The target is a bacterial PadR family transcriptional regulator.

Target sequence: MPDDSPQLLPGTLYMLILRTLAAGPLHGYAIARRIKQCSAEVLDVEEGSLYPALNRMLLKGWLRAEWGTSETNRKARFYQLTKEGQKQLVAEARDFDQLIAAIQLVMKNA

Starting nanobody, numbered sequentially rather than by an antibody scheme: QVQLVESGGGLVQAGDSLRLSCAASGRTFILEIMGWFRQAPGKERERVASIDWDGSPFDYADSVKGRFTISRDNAKRTLYLQMNTLKPEDTAVYYCAAIDSNDNLYWGQGTQVTVSS

Predicted starting complex, target first:
């Protein structure tokens, strides 16, 4: 069934995941929760999108995953940025800013 | 669609070596990045190693550094994992993974590696 809530722009999920991990390692559920919280409950990233994206990012070398202890004292897999992931965040954010500025010009001038 | 088929798994003793292979078939897309993941019982799938299209390996998991070597043969569309000095902790289902030029992720069905002490 289609979801009525706003959906992410195509190609922005990597940027959001990278941005949330810039402050430190998080387990997968916490990444999705952080995105929703930071977006004032607007952005709801589904498991079906999140975990395939995390696996692609692991394969690309943008993230590392290590076992750690969650806030409930249970073993959980924590994701963190690599140096390559940090570089990718800068590039993604720059490209996004350029795209948004271009779109705003069209909306203003068309 | 791209199909990935792993082979080479089995039951071995600690200290032994195994070589895993992953044959890619299907569409003519370039598989830009390939890699190996593994999943032990009751654990989430973890990345073992990645390799770029030019055959440059990157980002081995710390637990396998110095023992495992990833390589690929683009002419044969085959990915390899040479696993030396195997430990019981290496016991898992090993999965081949690949990302094509359209950012699609493909998985193999997995091959079991069991290392007994």
């Amino acid at each position: 069934m289609p979801d009525d809530s706003p959906q992410l722009l195509p190609g922005t999920l990597y940027m959001l995941i990278l941005r949330t991990l810039a402050a430190g390692p998080l387990h997968g559920y916490a990444i999705a929760r952080r995105i929703k919280q930071c977006s004032a409950e607007v952005l709801d990233v589904e498991e079906g999108s999140l975990y395939p994206a995390l696996n692609r990012m692991l394969l690309k070398g943008w993230l590392r995953a290590e076992w750690g202890t969650s806030e409930t004292n249970r073993k959980a897999r924590f994701y963190q940025l690599t140096k390559e992931g940090q570089k990718q965040l800068v590039a993604e954010a720059r490209d996004f800013d350029q795209l948004i500025a271009a779109i705003q010009l069209v909306m203003k001038n068309a | 669609q791209v199909q990935l088929v792993e082979s080479g798994g089995g039951l071995v003793q600690a200290g032994d070596s195994l070589r895993l292979s992953c044959a890619a078939s299907g569409r003519t897309f370039i598989l830009e990045i390939m890699g190996w993941f593994r999943q032990a019982p009751g654990k989430e799938r973890e990345r073992v190693a990645s390799i770029d299209w030019d055959g440059s390996p990157f980002d081995y998991a710390d637990s396998v550094k110095g023992r495992f070597t990833i390589s690929r043969d683009n002419a044969k569309r085959t990915l390899y994992l040479q696993m030396n000095t195997l430990k019981p902790e290496d016991t898992a289902v090993y999965y081949c993974a690949a990302i094509d030029s359209n950012d699609n992720l493909y998985w193999g069905q997995g091959t079991q590696v069991t290392v007994s002490s």

Every structure and binding effect described here is inferred by computation, not observed in an experiment.

## Step 1: methionine and histidine

What does G35M+F58H do to the starting nanobody? It makes the modelled interaction much weaker. The binder's G35, in CDR1, only grazes target L59, while its F58, in CDR2, rests against target K60 and G61. The variant has no reliable placement on the target. Methionine may need more room than glycine leaves, but the histidine could also be responsible.

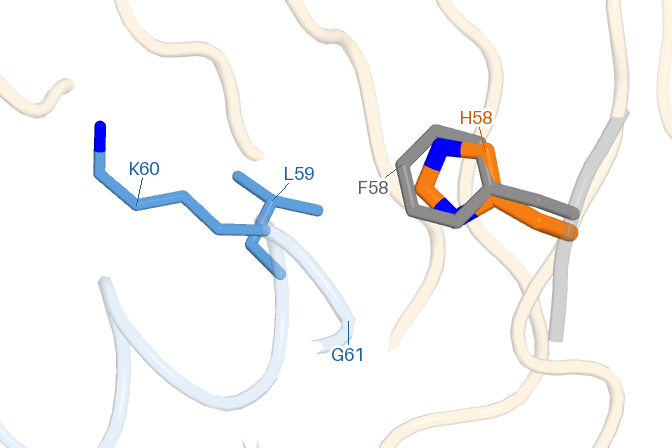
F58H near target L59, K60 and G61, overlaid on the earlier pose, with the old side chain gray, the new one orange and target residues blue. Here and below, any dashes link polar atoms that lie close in one sampled model; the text goes by what most predictions agree on, which may be fewer bonds.

## Step 2: valine and tyrosine

How does G35V+F58Y fare at the same positions? The modelled interaction again weakens sharply, and the binding geometry is uncertain. Tyrosine keeps the ring that lies against target K60 and G61, adding only a hydroxyl, so suspicion leans toward the branched valine at binder position 35.

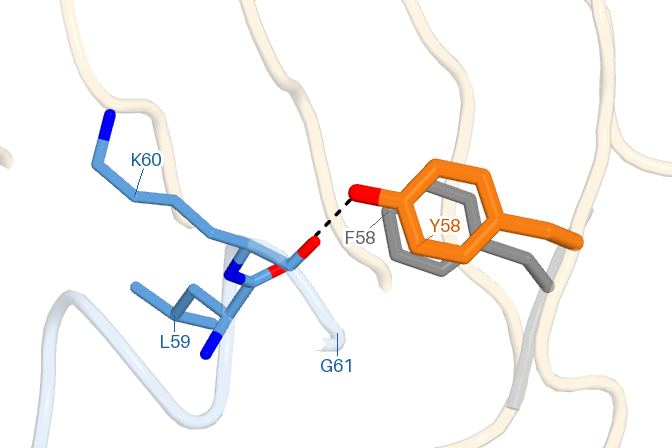
F58Y beside target L59, K60 and G61.

## Step 3: serine and phenylalanine

What about A98S+L105F, in CDR3? The modelled interaction is far weaker. Binder A98 sits at the fringe of target L59, and binder L105 leans on target R56. A new hydroxyl or a rigid ring might fit poorly here, but there is no dependable pose to check.

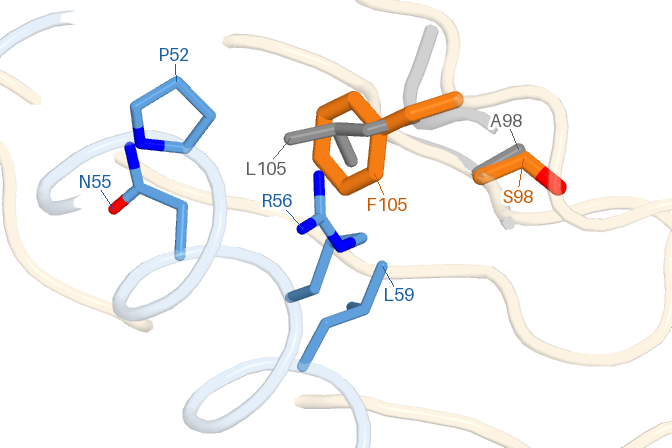
A98S+L105F overlaid on the earlier pose, near target N55, R56 and L59.

## Step 4: opposite charges in CDR2

Does S50D+F58R help? No, the modelled interaction becomes much weaker, with no settled pose. Binder S50 touches target L59 and donates a hydrogen bond to its backbone. Aspartate cannot normally donate that bond and would bring charge up to a leucine, a plausible cost, though the arginine's effect can't be separated.

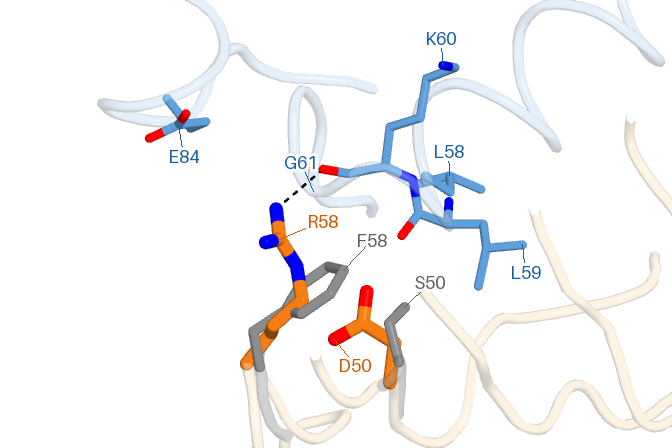
S50D+F58R with target L58, L59, K60, G61 and E84.

## Step 5: larger hydrophobic side chains

What happens with S50M+A97L+A98W? The modelled interaction loses a great deal of strength. All three binder positions border target L59, the two alanines only marginally. Hydrophobic groups suit a leucine in principle, but the variant cannot be placed reliably, perhaps because they overfill the space.

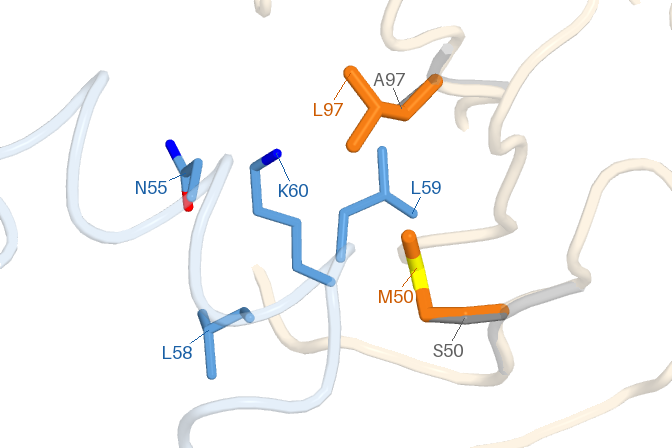
S50M and A97L overlaid on the earlier pose, near target N55, L58, L59 and K60.

## Step 6: a mutation in each CDR

Where does I33D+D54S+I99L lead? To a weaker modelled interaction, in a shifted pose. Binder I33 and I99 both lay against target L59 and K60. D33 keeps L59 and forms a salt bridge with target R56, while L99 trades target K60 for N55. Binder position 54 makes no lasting contact either way.

Elsewhere, binder R47 loses its hydrogen bond to the target's L58 backbone, and binder D103 loses its bond to target Y14. Binder E44 pairs with target R64 but also approaches the like-charged E66. These costs may outweigh the new salt bridges.

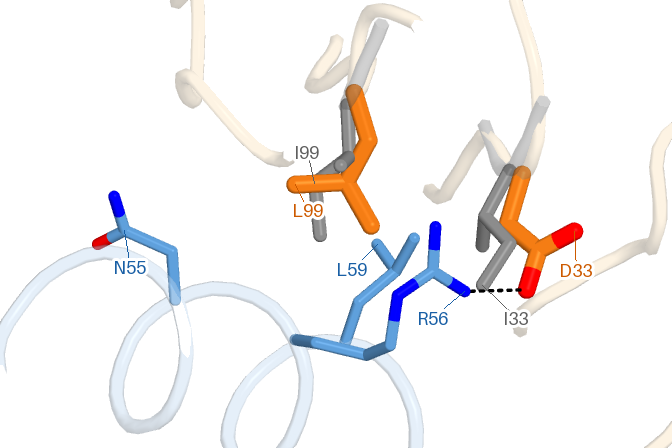
I33D and I99L near target N55, R56 and L59, with the old binder overlaid on the new pose.

## Step 7: tryptophan and glutamate

Is G35W+D59E an improvement? No, it leaves the modelled interaction far weaker and the pose unresolved. The binder's D59, in CDR2, only skims target G61, L63, R64 and T82, and glutamate preserves its charge. The jump from glycine to tryptophan beside target L59 seems the likelier problem.

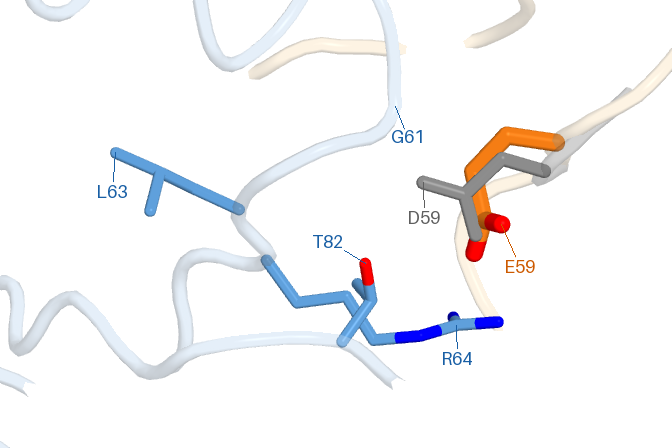
D59E overlaid on the earlier pose, near target G61, L63, R64 and T82.

## Step 8: rearranging charges

What comes of I33D+D52N+F58K? The modelled interaction gets much stronger. Binder K58 keeps phenylalanine's contacts with target K60 and G61 and adds hydrogen bonds to the backbone of target L59 and K60. Lysine's amine can donate to carbonyls where a helix ends, which phenylalanine cannot do. Binder D33 stays against target L59 but lets go of K60, and binder position 52 has no stable contact before or after.

In the framework, binder E46 gains a hydrogen bond to target W67 and a salt bridge with R77, and binder F37 reaches target N55. Binder S50 gives up its hydrogen bond. No single mutation can take the credit, and all three carry forward as the working design.

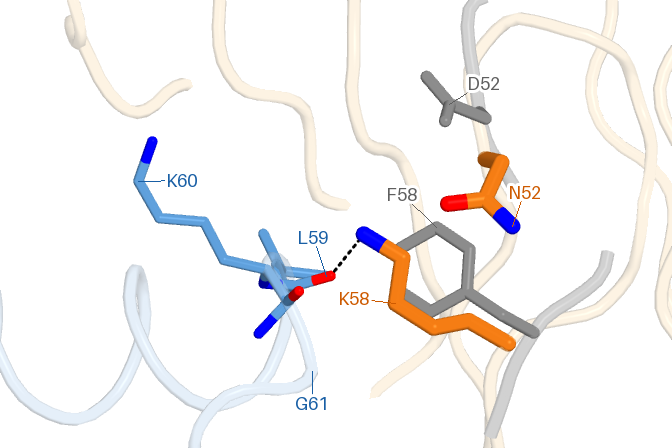
F58K and D52N with target L59, K60 and G61.

## Step 9: serine and arginine

How does the working design respond to D54S+P57R? Its modelled interaction weakens greatly, and no trustworthy pose emerges. Neither of these CDR2 residues was in regular contact with the target, so the contacts don't explain the result.

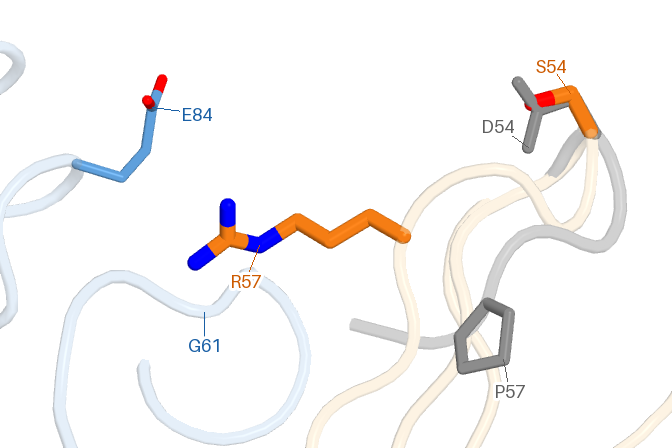
D54S+P57R overlaid on the earlier pose, near target G61 and E84.

## Step 10: tyrosine and proline

Can the binder take D33Y+A98P? The modelled interaction comes out much weaker, without a credible placement. Both positions neighbor target L59. Tyrosine is far bulkier than aspartate, and proline removes a backbone hydrogen-bond donor at the base of CDR3, so either could disturb the fit.

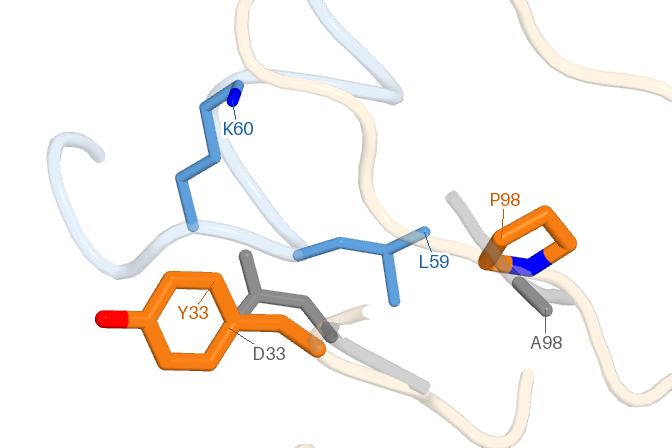
D33Y+A98P overlaid on the earlier pose, beside target L59 and K60.

## Step 11: replacing two aspartates

What is the effect of D33H+D103S? A far weaker modelled interaction. Binder H33 keeps target L59, adds a hydrogen bond to its backbone and touches K60, while binder K58 loses hold of that lysine. In CDR3, D103 had hydrogen-bonded to target Y14 and formed salt bridges with R56 and K60, but S103 manages only a hydrogen bond to K60. Removing acids beside these basic target residues probably costs more than histidine returns.

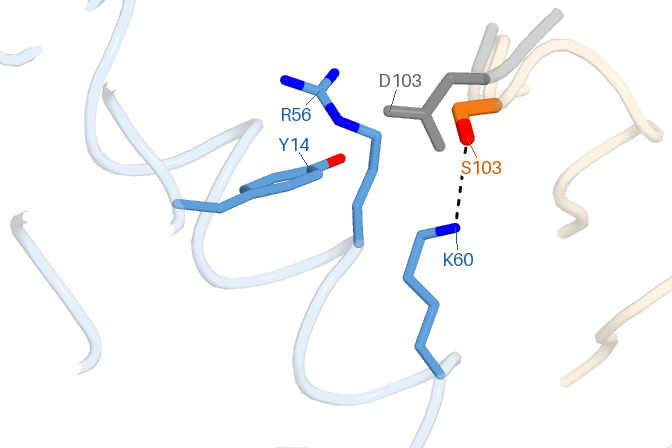
D103S with target Y14, R56 and K60.

## Step 12: arginine, leucine and glutamate

Does P57R+I99L+S101E strengthen the complex? No, the modelled interaction weakens, and the binder adopts a different pose. Its R57 and E101, like the residues they replace, find no lasting partner. Binder L99 keeps target R56 and L59 but swaps K60 for N55, as in step 6. Isoleucine's branching may suit the earlier pose better, though this isn't tested alone.

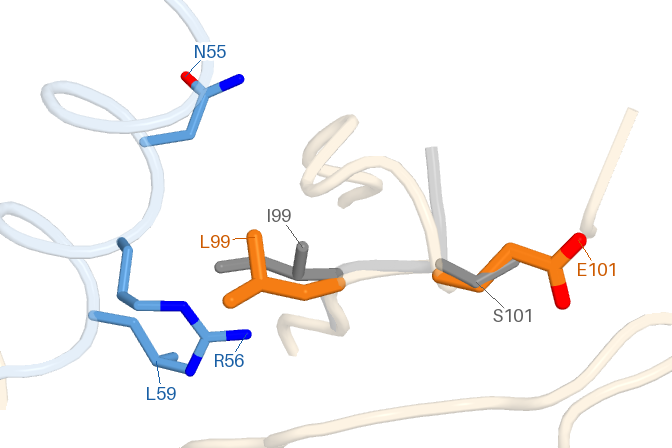
I99L and S101E near target N55, R56 and L59, with the old binder overlaid on the new pose.

## Step 13: two leucines and an amide

And G35L+D59N+I99L? Here the modelled interaction is much weaker and the pose indeterminate. In the working design, binder D59 forms a salt bridge with target R64, which neutral asparagine cannot do. The variant also adds bulk at binder position 35 and reshapes position 99, both beside target L59, so several causes are plausible.

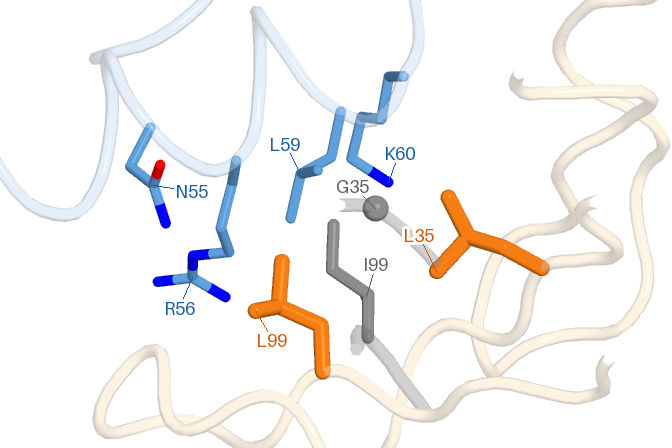
G35L and I99L with target N55, R56, L59 and K60.

## Step 14: alanine, glutamate and threonine

What follows from G35A+D59E+D103T? The modelled interaction gets weaker as the pose shifts. Binder A35 makes fuller contact with target L59 than glycine did, but binder D33 loses that leucine. Binder E59 drops the salt bridge to target R64, which binder E44 picks up.

Binder T103 touches target P52 and makes a backbone hydrogen bond to N55, abandoning Y14, R56 and K60. That lost network is a likely contributor.

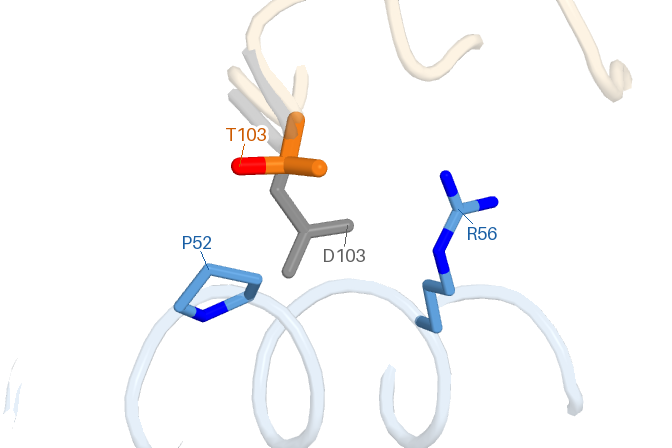
D103T near target P52 and R56, with the old binder overlaid on the new pose.

## Step 15: the far side of CDR3

How does D103S+L105F compare with the working design? Its modelled interaction is far weaker. Binder F105 retains target R56 and reaches L59, while binder S50 loses that leucine. Binder S103 makes just a backbone hydrogen bond to target R56, in place of aspartate's salt bridges and bond to Y14. Binder D33 now pairs with target K60, apparently without making up the difference.

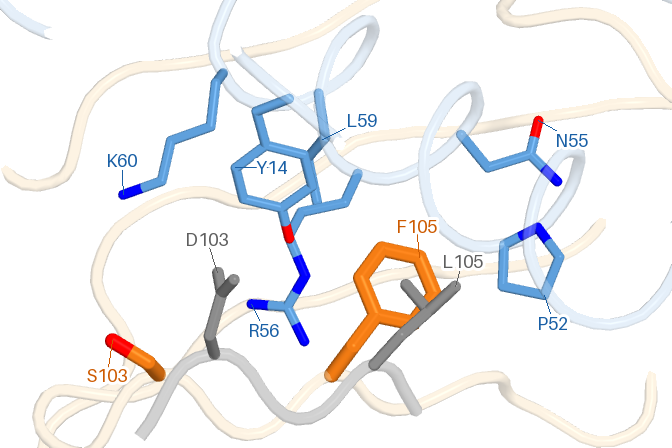
D103S+L105F with target Y14, N55, R56, L59 and K60.

## Step 16: aromatics in CDR1

What does D33Y+G35W bring? A much weaker modelled interaction, with no convincing pose. Large rings replace small binder residues next to target L59. Crowding is a reasonable guess, and both mutations also appeared in earlier variants with unresolved poses.

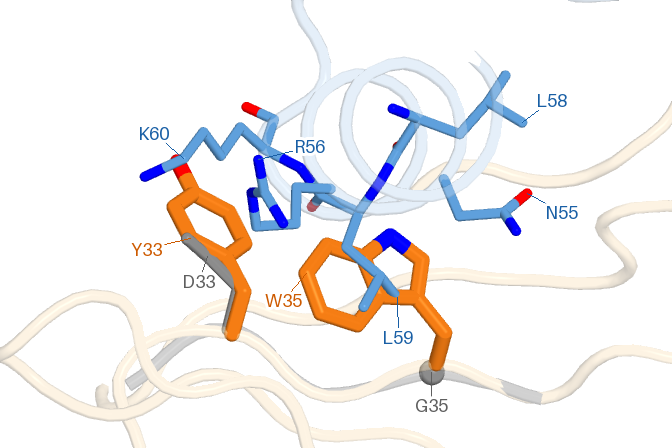
D33Y+G35W overlaid on the earlier pose, near target N55, R56, L58, L59 and K60.

## Step 17: threonine and arginine

What does E32T+P57R change? The modelled interaction becomes stronger. Binder position 32, in CDR1, has no persistent contact as either residue. Unlike the proline, binder R57 reaches the target, lying against K60 and hydrogen-bonding to the backbone of L59 and K60. Binder K58 gives up its contacts with target K60, and binder D59 loses its salt bridge to target R64.

Arginine seems to take over as the donor to this backbone. Yet P57R also appeared in steps 9 and 12, where the modelled interaction weakened, so any benefit depends on context, and E32T may contribute. Both mutations join the working design.

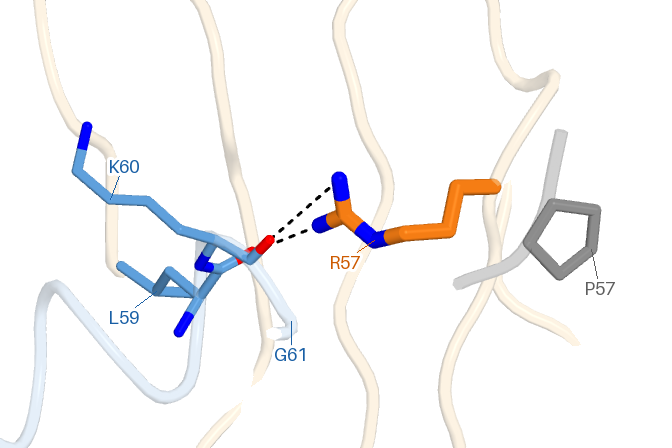
P57R with target L59, K60 and G61.

## Step 18: longer charged side chains

How does D33E+G35R+A97R turn out? The modelled interaction weakens severely, and the binder has no reliable placement. Binder D33 was lying against target L59 and K60, with binder G35 and A97 at the edge of L59. Arginines there would plausibly force bulk and positive charge against a leucine flanked by the target's own R56 and K60.

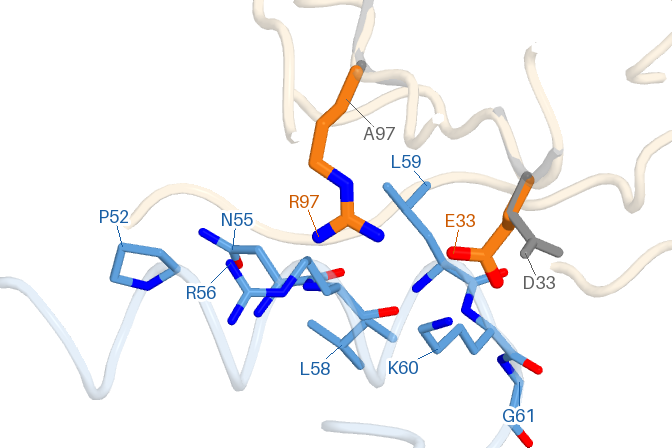
D33E and A97R overlaid on the earlier pose, near target N55, R56, L59 and K60.

## What this target wants

The best design is the one from step 17, carrying E32T+I33D+D52N+P57R+F58K. Its modelled interaction is much stronger than the starting nanobody's, and its interface is predicted with confidence.

Final sequence: QVQLVESGGGLVQAGDSLRLSCAASGRTFILTDMGWFRQAPGKERERVASINWDGSRKDYADSVKGRFTISRDNAKRTLYLQMNTLKPEDTAVYYCAAIDSNDNLYWGQGTQVTVSS

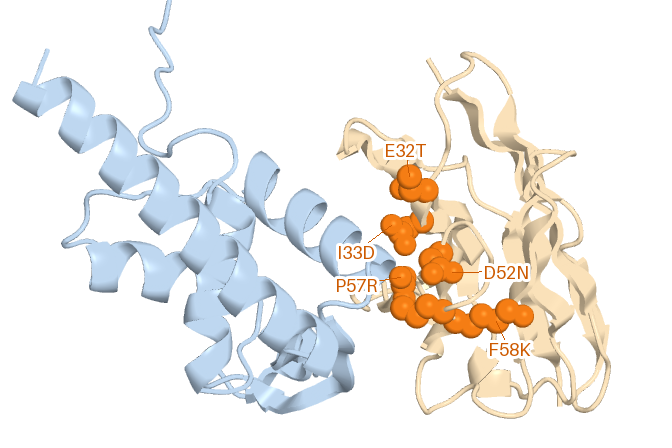
The final complex, with the target pale blue, the binder pale orange and side chains that differ from the start as orange spheres.

The predictions favor a close fit around the target's helical L59, supplied by binder D33, F37, S50 and I99. Binder L105 and W107 add hydrophobic contact with target R56 and N55. They also favor long hydrogen-bond donors reaching the target backbone: binder R47 for L58, and R57 for L59 and K60. Lysine at binder position 58 plays a similar role before R57 arrives.

Acidic side chains suit the target's basic patches. Binder D103 engages target Y14, R56 and K60, and every variant replacing it has weaker predicted binding. In the framework, binder E44 and E46 meet target W67 and R77, with E46 supplying the salt bridge.

The predictions disfavor bulk at binder position 35, where anything larger than alanine came with an unresolved pose. They also lean against replacing binder A97 or A98, putting rings at position 33, and swapping I99 for leucine. These mutations always came with others, so the patterns are firmer than the verdict on any one residue.